The target is the ribonuclease P protein component from the Terrabacteria group.

Target sequence: MIARRFRLHRDGDVRRVRARGKVSAHKALIARILPNDLQPPQNRYTVIAGKKVGKAVQRNRLKRLTREALRCYHPWILPGHDIVLVCRGTVEEMPDLTHAQRSLHRILTRAELWSIPPGQPDGPPAPGSPVESGWSTPLAGAELAPAGEPAP

Starting minibinder sequence: MSIYERVLRNLRGQFKDAARAAVKFADGDVERALRRIRRQADLYVEMWISRYAKELSPEEQERLREARDELLREAEELIRELIAAQ

Here is the predicted structure of the unmutated complex.
């Protein structure tokens, strides 16, 4: 589950990213990436799986794997972008978290979106590494929620 | 190396990462890239200060804020160099 403060959920915002975002893709995943003007700088994500990639059970699994890969890499993704991830492959092409991590890692590398966040001594985890990261952000404590997400 | 020196080094790296991203998304428009990084400069500095606020003295925090203009100038020069090389 993508933490509420990092959800790109307004239909107009999602449509704008899909129309104007730069493409970075690898195997079963394609990303549309568009800078945003949020202050403080913050990424927002949505994950889409269309009917072409499978029935509802398969689509939900693809979305879950993609969201978990995002959770793994989120702390190392340079803030300030709206990112729409589209599952364009099937569960046979992306059967587990390691495959989702490989694709997302390649996508972010090609888009040049890696950054070393405060408090993280190394680069992003290698694909297949144990998931330790969460939806934390370099700004600790009283960070405000993204637009359209209530503060806890 | 002091916590201050480590933070400054990493902040400089983040400004450079942000510069490369600004170029990637500027479609060759140097002014668009410069506007983006100028708009975000204070927030990058404050992100790093906030994370290490308990470990940095008030003087060290102010020194990081004062470093913003130099870090921004370096990032702007990188933006110009990268776009000119396209």

Every binding verdict here rests on predicted structures, so contacts and outcomes alike are computed, not measured.

Design 1 changes the starting binder, our initial reference, from D to E at position 27, R to W at position 36 and R to M at position 51. Binder D27 forms a salt bridge with target K22, R36 touches target P35 and hydrogen-bonds to target H81, and R51 rests against target P118 and G119. Should we expect these substitutions to boost binding?

Result: No, expect a decline. The binder cannot be placed reliably on the target, and no single substitution can be blamed.

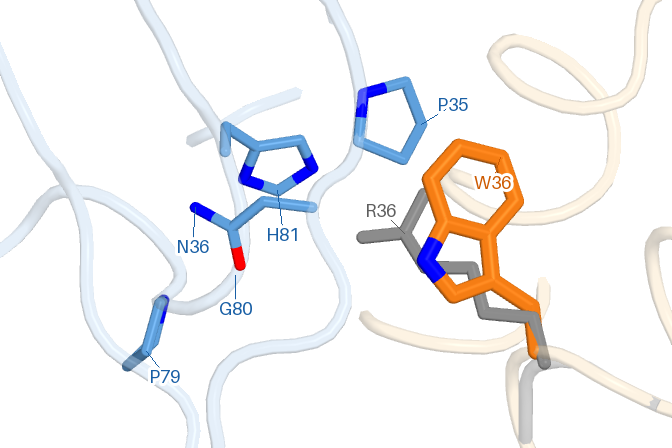
R to W at position 36 is overlaid on the reference pose near target P35 and H81, with the old side chain gray, the new one orange and target residues blue. Dashes in these pictures mark polar contacts in a single prediction; only those that persist from model to model count as bonds in the text.

Design 2 substitutes K to R at position 24, in the binder's first helix, where lysine touches target A111 and hydrogen-bonds to the backbone of target R110. Does this improve affinity?

Result: No, predicted affinity drops, and the new contacts are uncertain. Both residues are positive, so arginine's broader tip may be the problem.

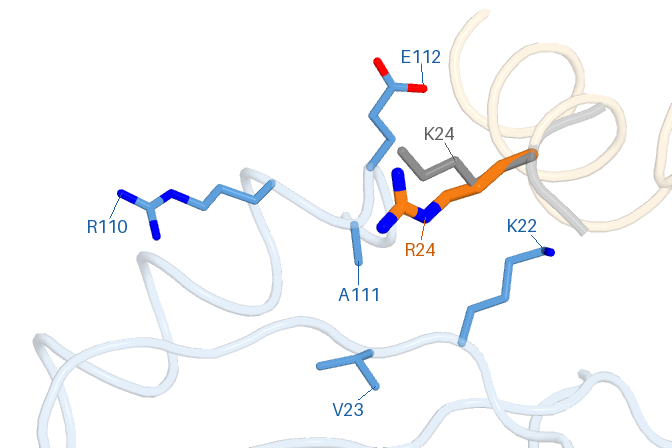
K to R at position 24 appears beside target R110, A111 and E112.

Design 3 substitutes W to Y at position 48, in the second helix, where tryptophan lies against target P117 and P118. Which label fits: beneficial, detrimental or neutral?

Result: Strongly detrimental in the prediction, with no dependable pose. Prolines stack well on aromatic rings, and tyrosine may offer them too little surface.

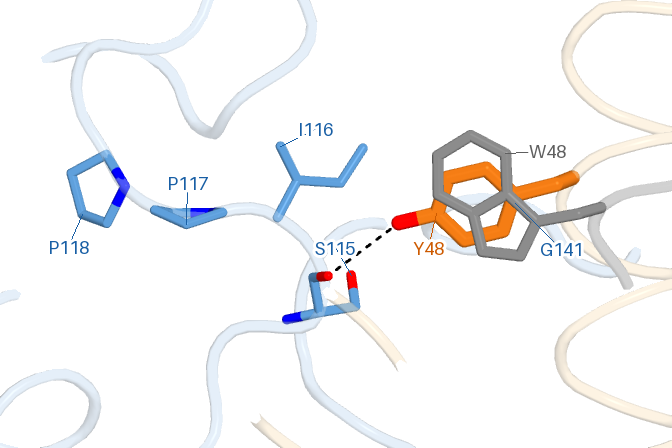
W to Y at position 48 appears beside target P117 and P118.

Design 4 combines R to Y at position 39, S to D at position 50 and R to Q at position 51. On the binder's second helix, R39 pairs with target D37, S50 grazes target A140, and R51 meets target P118 and G119. How would you describe the impact on binding?

Result: Very negative, most likely, and the binder's placement is unresolved. Removing positive charges while adding a negative one may be unfavorable near target D37, though the individual effects cannot be separated.

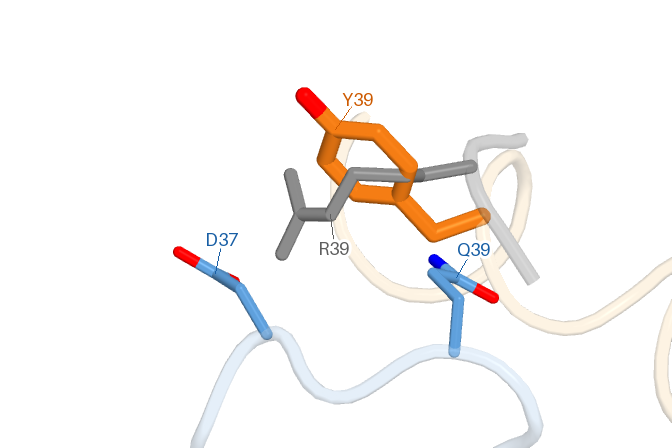
R to Y at position 39 is overlaid on the reference pose near target D37 and Q39.

Design 5 substitutes R to H at position 36, replacing the second-helix arginine that touches target P35 and hydrogen-bonds to target H81. Should we expect stronger binding?

Result: No, expect it to weaken. No trustworthy pose emerges, but histidine may be too short to make the same hydrogen bond.

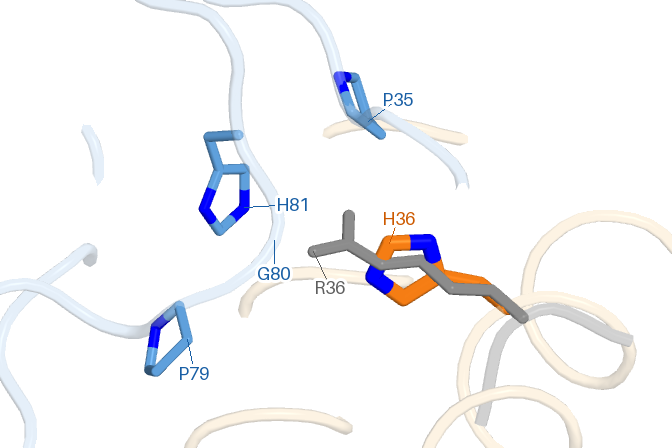
R to H at position 36 is overlaid on the reference pose near target P35 and H81.

Design 6 substitutes R to K at position 51, where arginine lies along target P118 and G119. Can you tell whether affinity improves?

Result: Computed affinity drops, and lysine's contacts are unclear. Charge alone seems insufficient; arginine's flat tip may sit better against this stretch of the target.

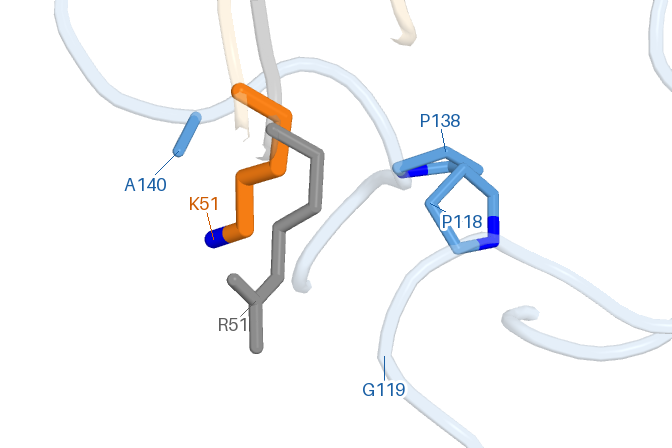
R to K at position 51 is overlaid on the reference pose near target P118 and G119.

Design 7 substitutes R to Q at position 20, where the first-helix arginine only brushes target E112. Is this beneficial, detrimental or neutral?

Result: Highly detrimental to predicted binding, with no settled pose. So light a contact hardly explains the loss, although attraction between opposite charges may matter at a distance.

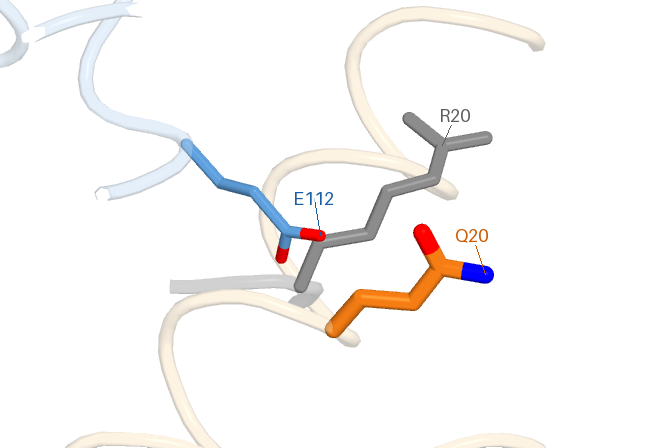
R to Q at position 20 appears beside target E112.

Design 8 substitutes A to Q at position 18, a first-helix site just within reach of target L78. What impact on binding do you expect?

Result: Sharply negative, most likely. Glutamine's placement is uncertain, but a larger, polar side chain may fit poorly beside the hydrophobic leucine.

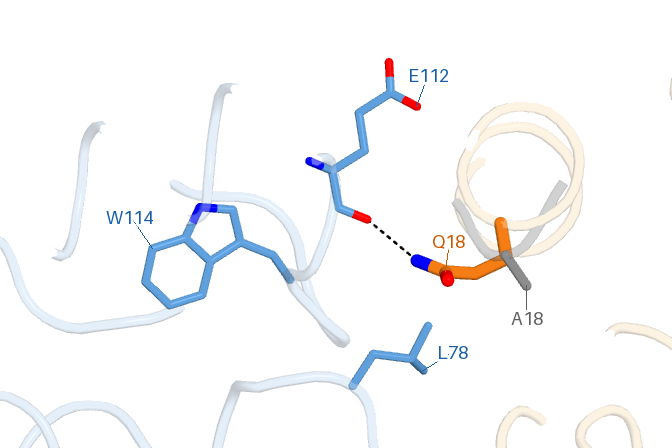
A to Q at position 18 appears beside target L78, E112 and W114.

Design 9 substitutes R to P at position 20, replacing the arginine that skims target E112. Should we expect a boost in binding?

Result: No, expect a steep decline. The complex has no reliable arrangement. Proline removes the positive charge and, lacking a backbone amide hydrogen, may also disrupt the helix.

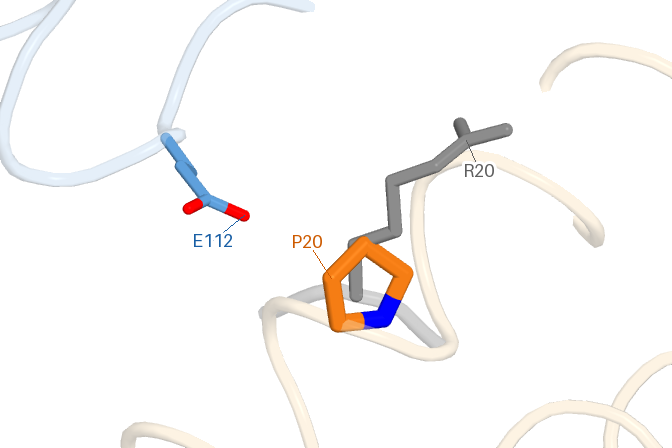
R to P at position 20 is overlaid on the reference pose near target E112.

Design 10 substitutes M to W at position 47, where the second-helix methionine presses against target L139. Does affinity improve?

Result: No, modelled affinity falls a long way, and the pose is in doubt. A bulky, rigid ring may not fit where flexible methionine does.

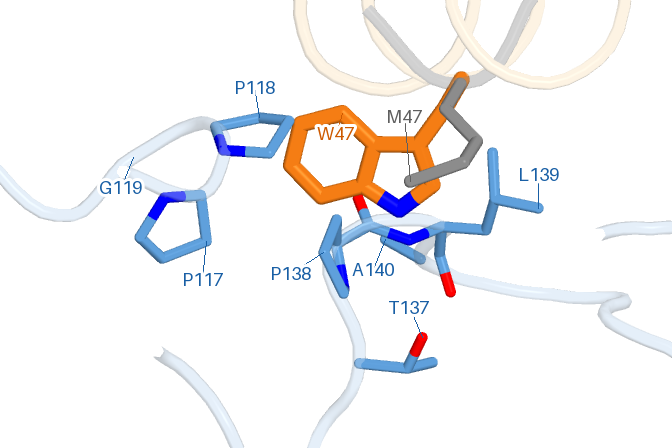
M to W at position 47 is overlaid on the reference pose near target P138 and L139.

Design 11 substitutes R to F at position 20, where arginine lightly touches target E112. Would you label this beneficial, detrimental or neutral?

Result: Severely detrimental in the prediction, again without a clear pose. Glutamine, proline and phenylalanine all do poorly here, suggesting that arginine's charge or reach matters.

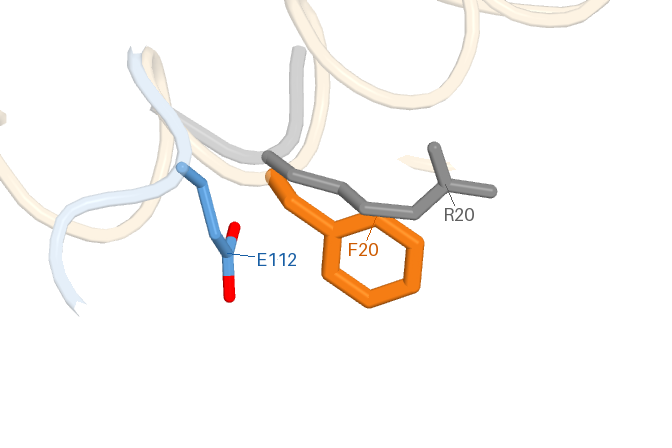
R to F at position 20 appears beside target E112.

Design 12 substitutes D to S at position 17, where the first-helix aspartate sits against target S115. How would you describe the effect on binding?

Result: Strongly positive, most likely, and this design becomes the reference. Binder S17 hydrogen-bonds to the backbone of target W114, and the pose shifts. Binder R6 gains a salt bridge and N10 a hydrogen bond, both with target D122, while binder Q14 meets target S115. Binder W48 leaves target P117 and P118, and binder R51 also leaves that P118. A small, neutral hydroxyl probably approaches the target backbone more easily than a carboxylate, letting the helix settle differently.

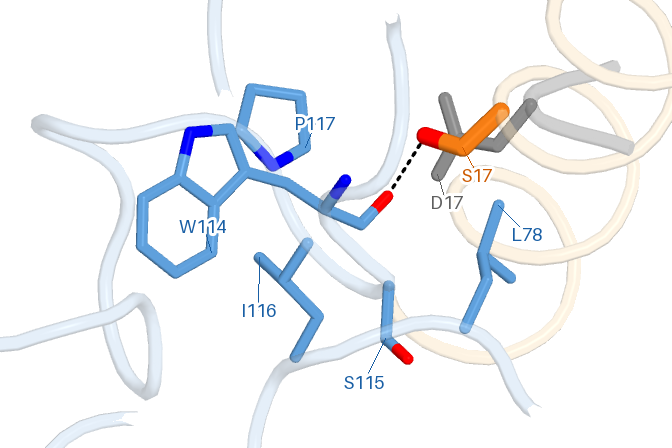
D to S at position 17 appears beside target W114 and S115.

Design 13 substitutes F to W at position 25, where the first-helix phenylalanine nestles among target K22, I33, P35 and H81. Should we expect tighter binding?

Result: No, expect little change, so the reference stands. Tryptophan trades target H81 for L113 and hydrogen-bonds to the backbone of target A111. Binder S17 switches its hydrogen bond from target W114 to S115, and binder R36 loses target P35. The gains and losses seem to cancel.

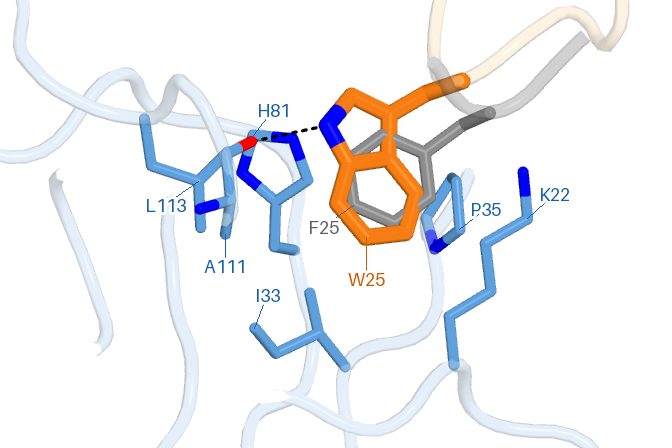
F to W at position 25 appears among target K22, I33, P35, H81, A111 and L113.

Design 14 substitutes R to Y at position 36, where the reference's arginine leans on target P35. Can you tell whether this improves affinity?

Result: Yes, predicted affinity improves, making this the reference. Tyrosine keeps the contact with target P35 and both touches and hydrogen-bonds to target H81. Binder R39 exchanges its salt bridge with target D37 for hydrogen bonds to the backbone of target N36 and L38. A ring tipped with a hydroxyl may supply both packing surface and polar reach.

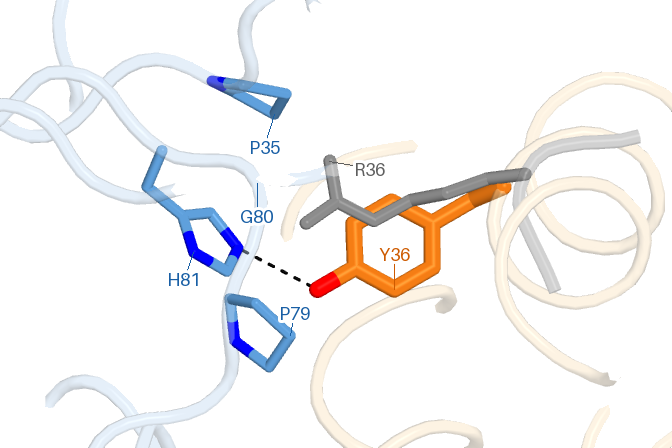
R to Y at position 36 appears beside target P35 and H81.

Design 15 combines K to F at position 24, M to W at position 47 and W to L at position 48. Binder K24 now touches target A111 and forms a salt bridge with target E112, M47 grazes target L139, and W48 rests on target I116. Is the combination beneficial, detrimental or neutral?

Result: Very detrimental to computed binding. Binder F24 contacts target K22 and A111, W47 contacts target S115, I116 and P138, and L48 scarcely reaches target I116. The lost salt bridge and thinner packing at position 48 may outweigh the new contacts. Tryptophan at position 47, unfavorable alone in design 10, may also contribute.

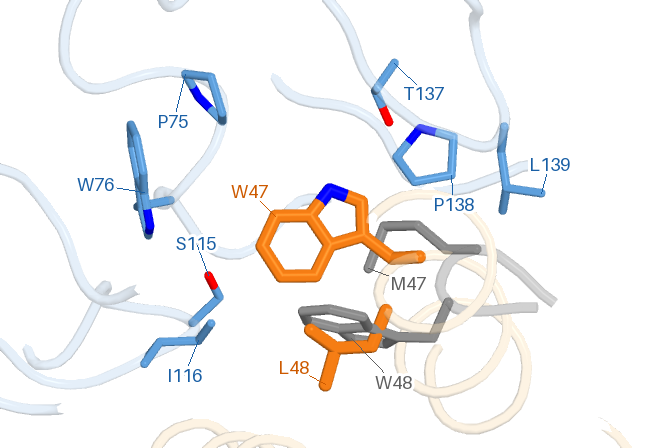
M to W at position 47 and W to L at position 48 appear near target S115, I116, P138 and L139.

Design 16 substitutes I to E at position 3, early in the first helix, where isoleucine has no consistent target contact. What is the impact on binding?

Result: Negative, most likely. Glutamate finds no lasting partner on the target either, so the contacts do not explain the decline.

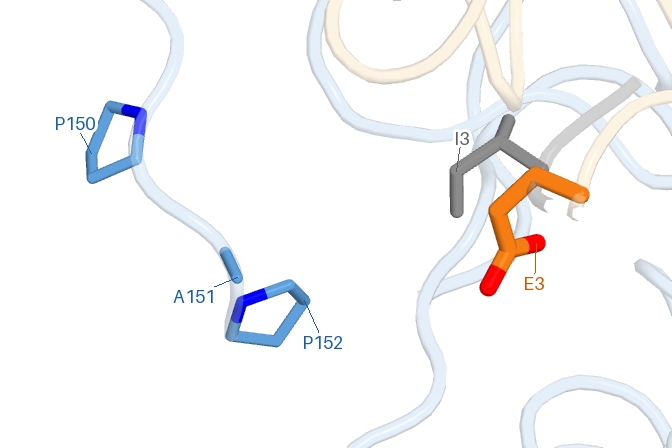
I to E at position 3 is shown with target P150, A151 and P152.

Design 17 substitutes Q to V at position 14, where the first-helix glutamine touches target L78 and S115. Should we expect this to boost binding?

Result: No, expect about the same, and the reference stays. Valine retains only target S115, and binder K24 loses its salt bridge with target E112. Glutamine's length and amide appear dispensable here.

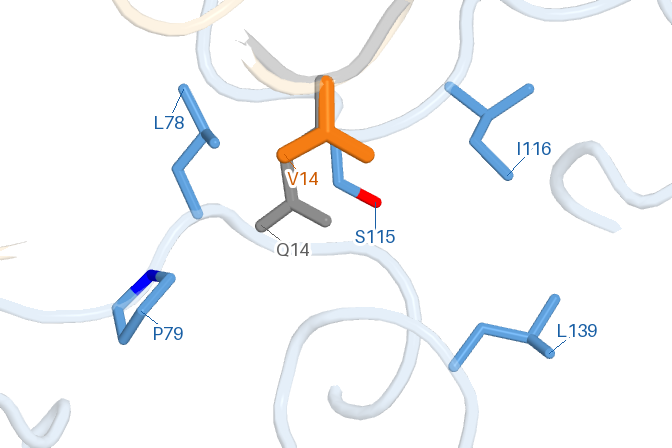
Q to V at position 14 appears beside target L78 and S115.

Design 18 combines Q to V at position 14, Y to R at position 36 and L to G at position 43. Binder Q14 touches target L78 and S115, Y36 meets target P35 and hydrogen-bonds to target H81, and L43, in the second helix, lies against target P41 and P79. Does the combination improve affinity?

Result: Yes, modelled affinity improves, and this becomes the reference. In a shifted pose, binder V14 only brushes target L78 and S115, and G43 skims target P40 and P41. Binder R36 touches target P35 and hydrogen-bonds to the backbone of target N36 and G80.

Elsewhere, binder A18 settles against target L78 and binder Y44 against target P41, while binder R39 regains target D37 and releases the backbone of target N36. Binder K24 loses its salt bridge with target E112, and binder F25 loses target L113. Removing leucine's bulk may let neighboring residues approach the target, but that substitution is never tested alone, so the credit belongs to the combination.

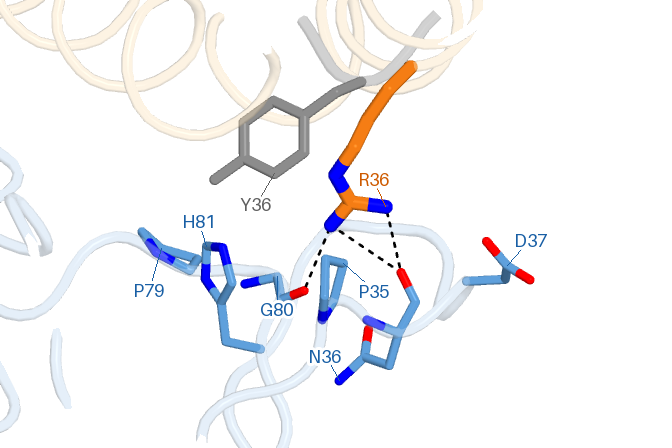
Y to R at position 36 appears beside target P35, N36, G80 and H81.

Design 18 is the best overall, with far better predicted binding than the start and a confidently modelled interface. It carries Q to V at position 14, D to S at position 17 and L to G at position 43, with position 36 back to arginine.

Final sequence: MSIYERVLRNLRGVFKSAARAAVKFADGDVERALRRIRRQADGYVEMWISRYAKELSPEEQERLREARDELLREAEELIRELIAAQ

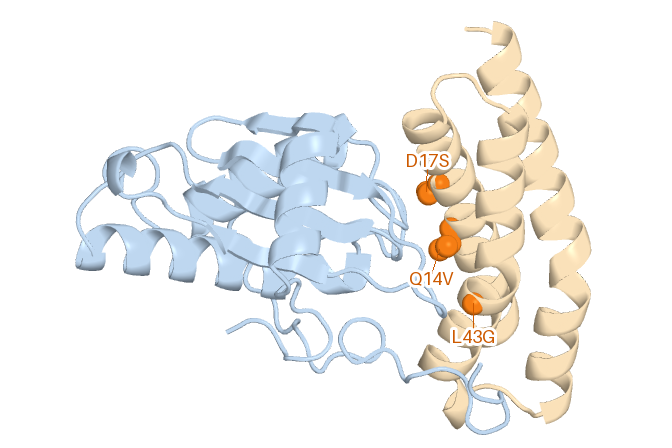
The whole final complex shows the target in pale blue and the binder in pale orange, with side chains that differ from the start as orange spheres.

On the binder's first helix, the predictions favor a small, neutral hydrogen-bonding residue at position 17, facing the backbone of target W114 and S115. They also favor alanine at 18 beside target L78, arginine at 20 and lysine at 24. At 25, either phenylalanine or tryptophan suits the patch around target K22, I33 and P35. Binder R6, R9 and N10 engage target D122, and the loop residue D27 pairs with target K22, though none is tested alone.

On the second helix, the predictions favor a long hydrogen-bonding side chain at 36, tyrosine or arginine depending on the surrounding substitutions. In the final model, binder R39 pairs with target D37, Y44 and M47 cover target P41 and P79, and R51 rests on target P138 and L139.

The predictions argue against glutamate at binder position 3, glutamine at 18, arginine at 24, histidine at 36 and tryptophan at 47, and against the replacements tried for binder R20, W48 and R51. Most of these warnings come from the starting pose and may not all carry over once the binder shifts.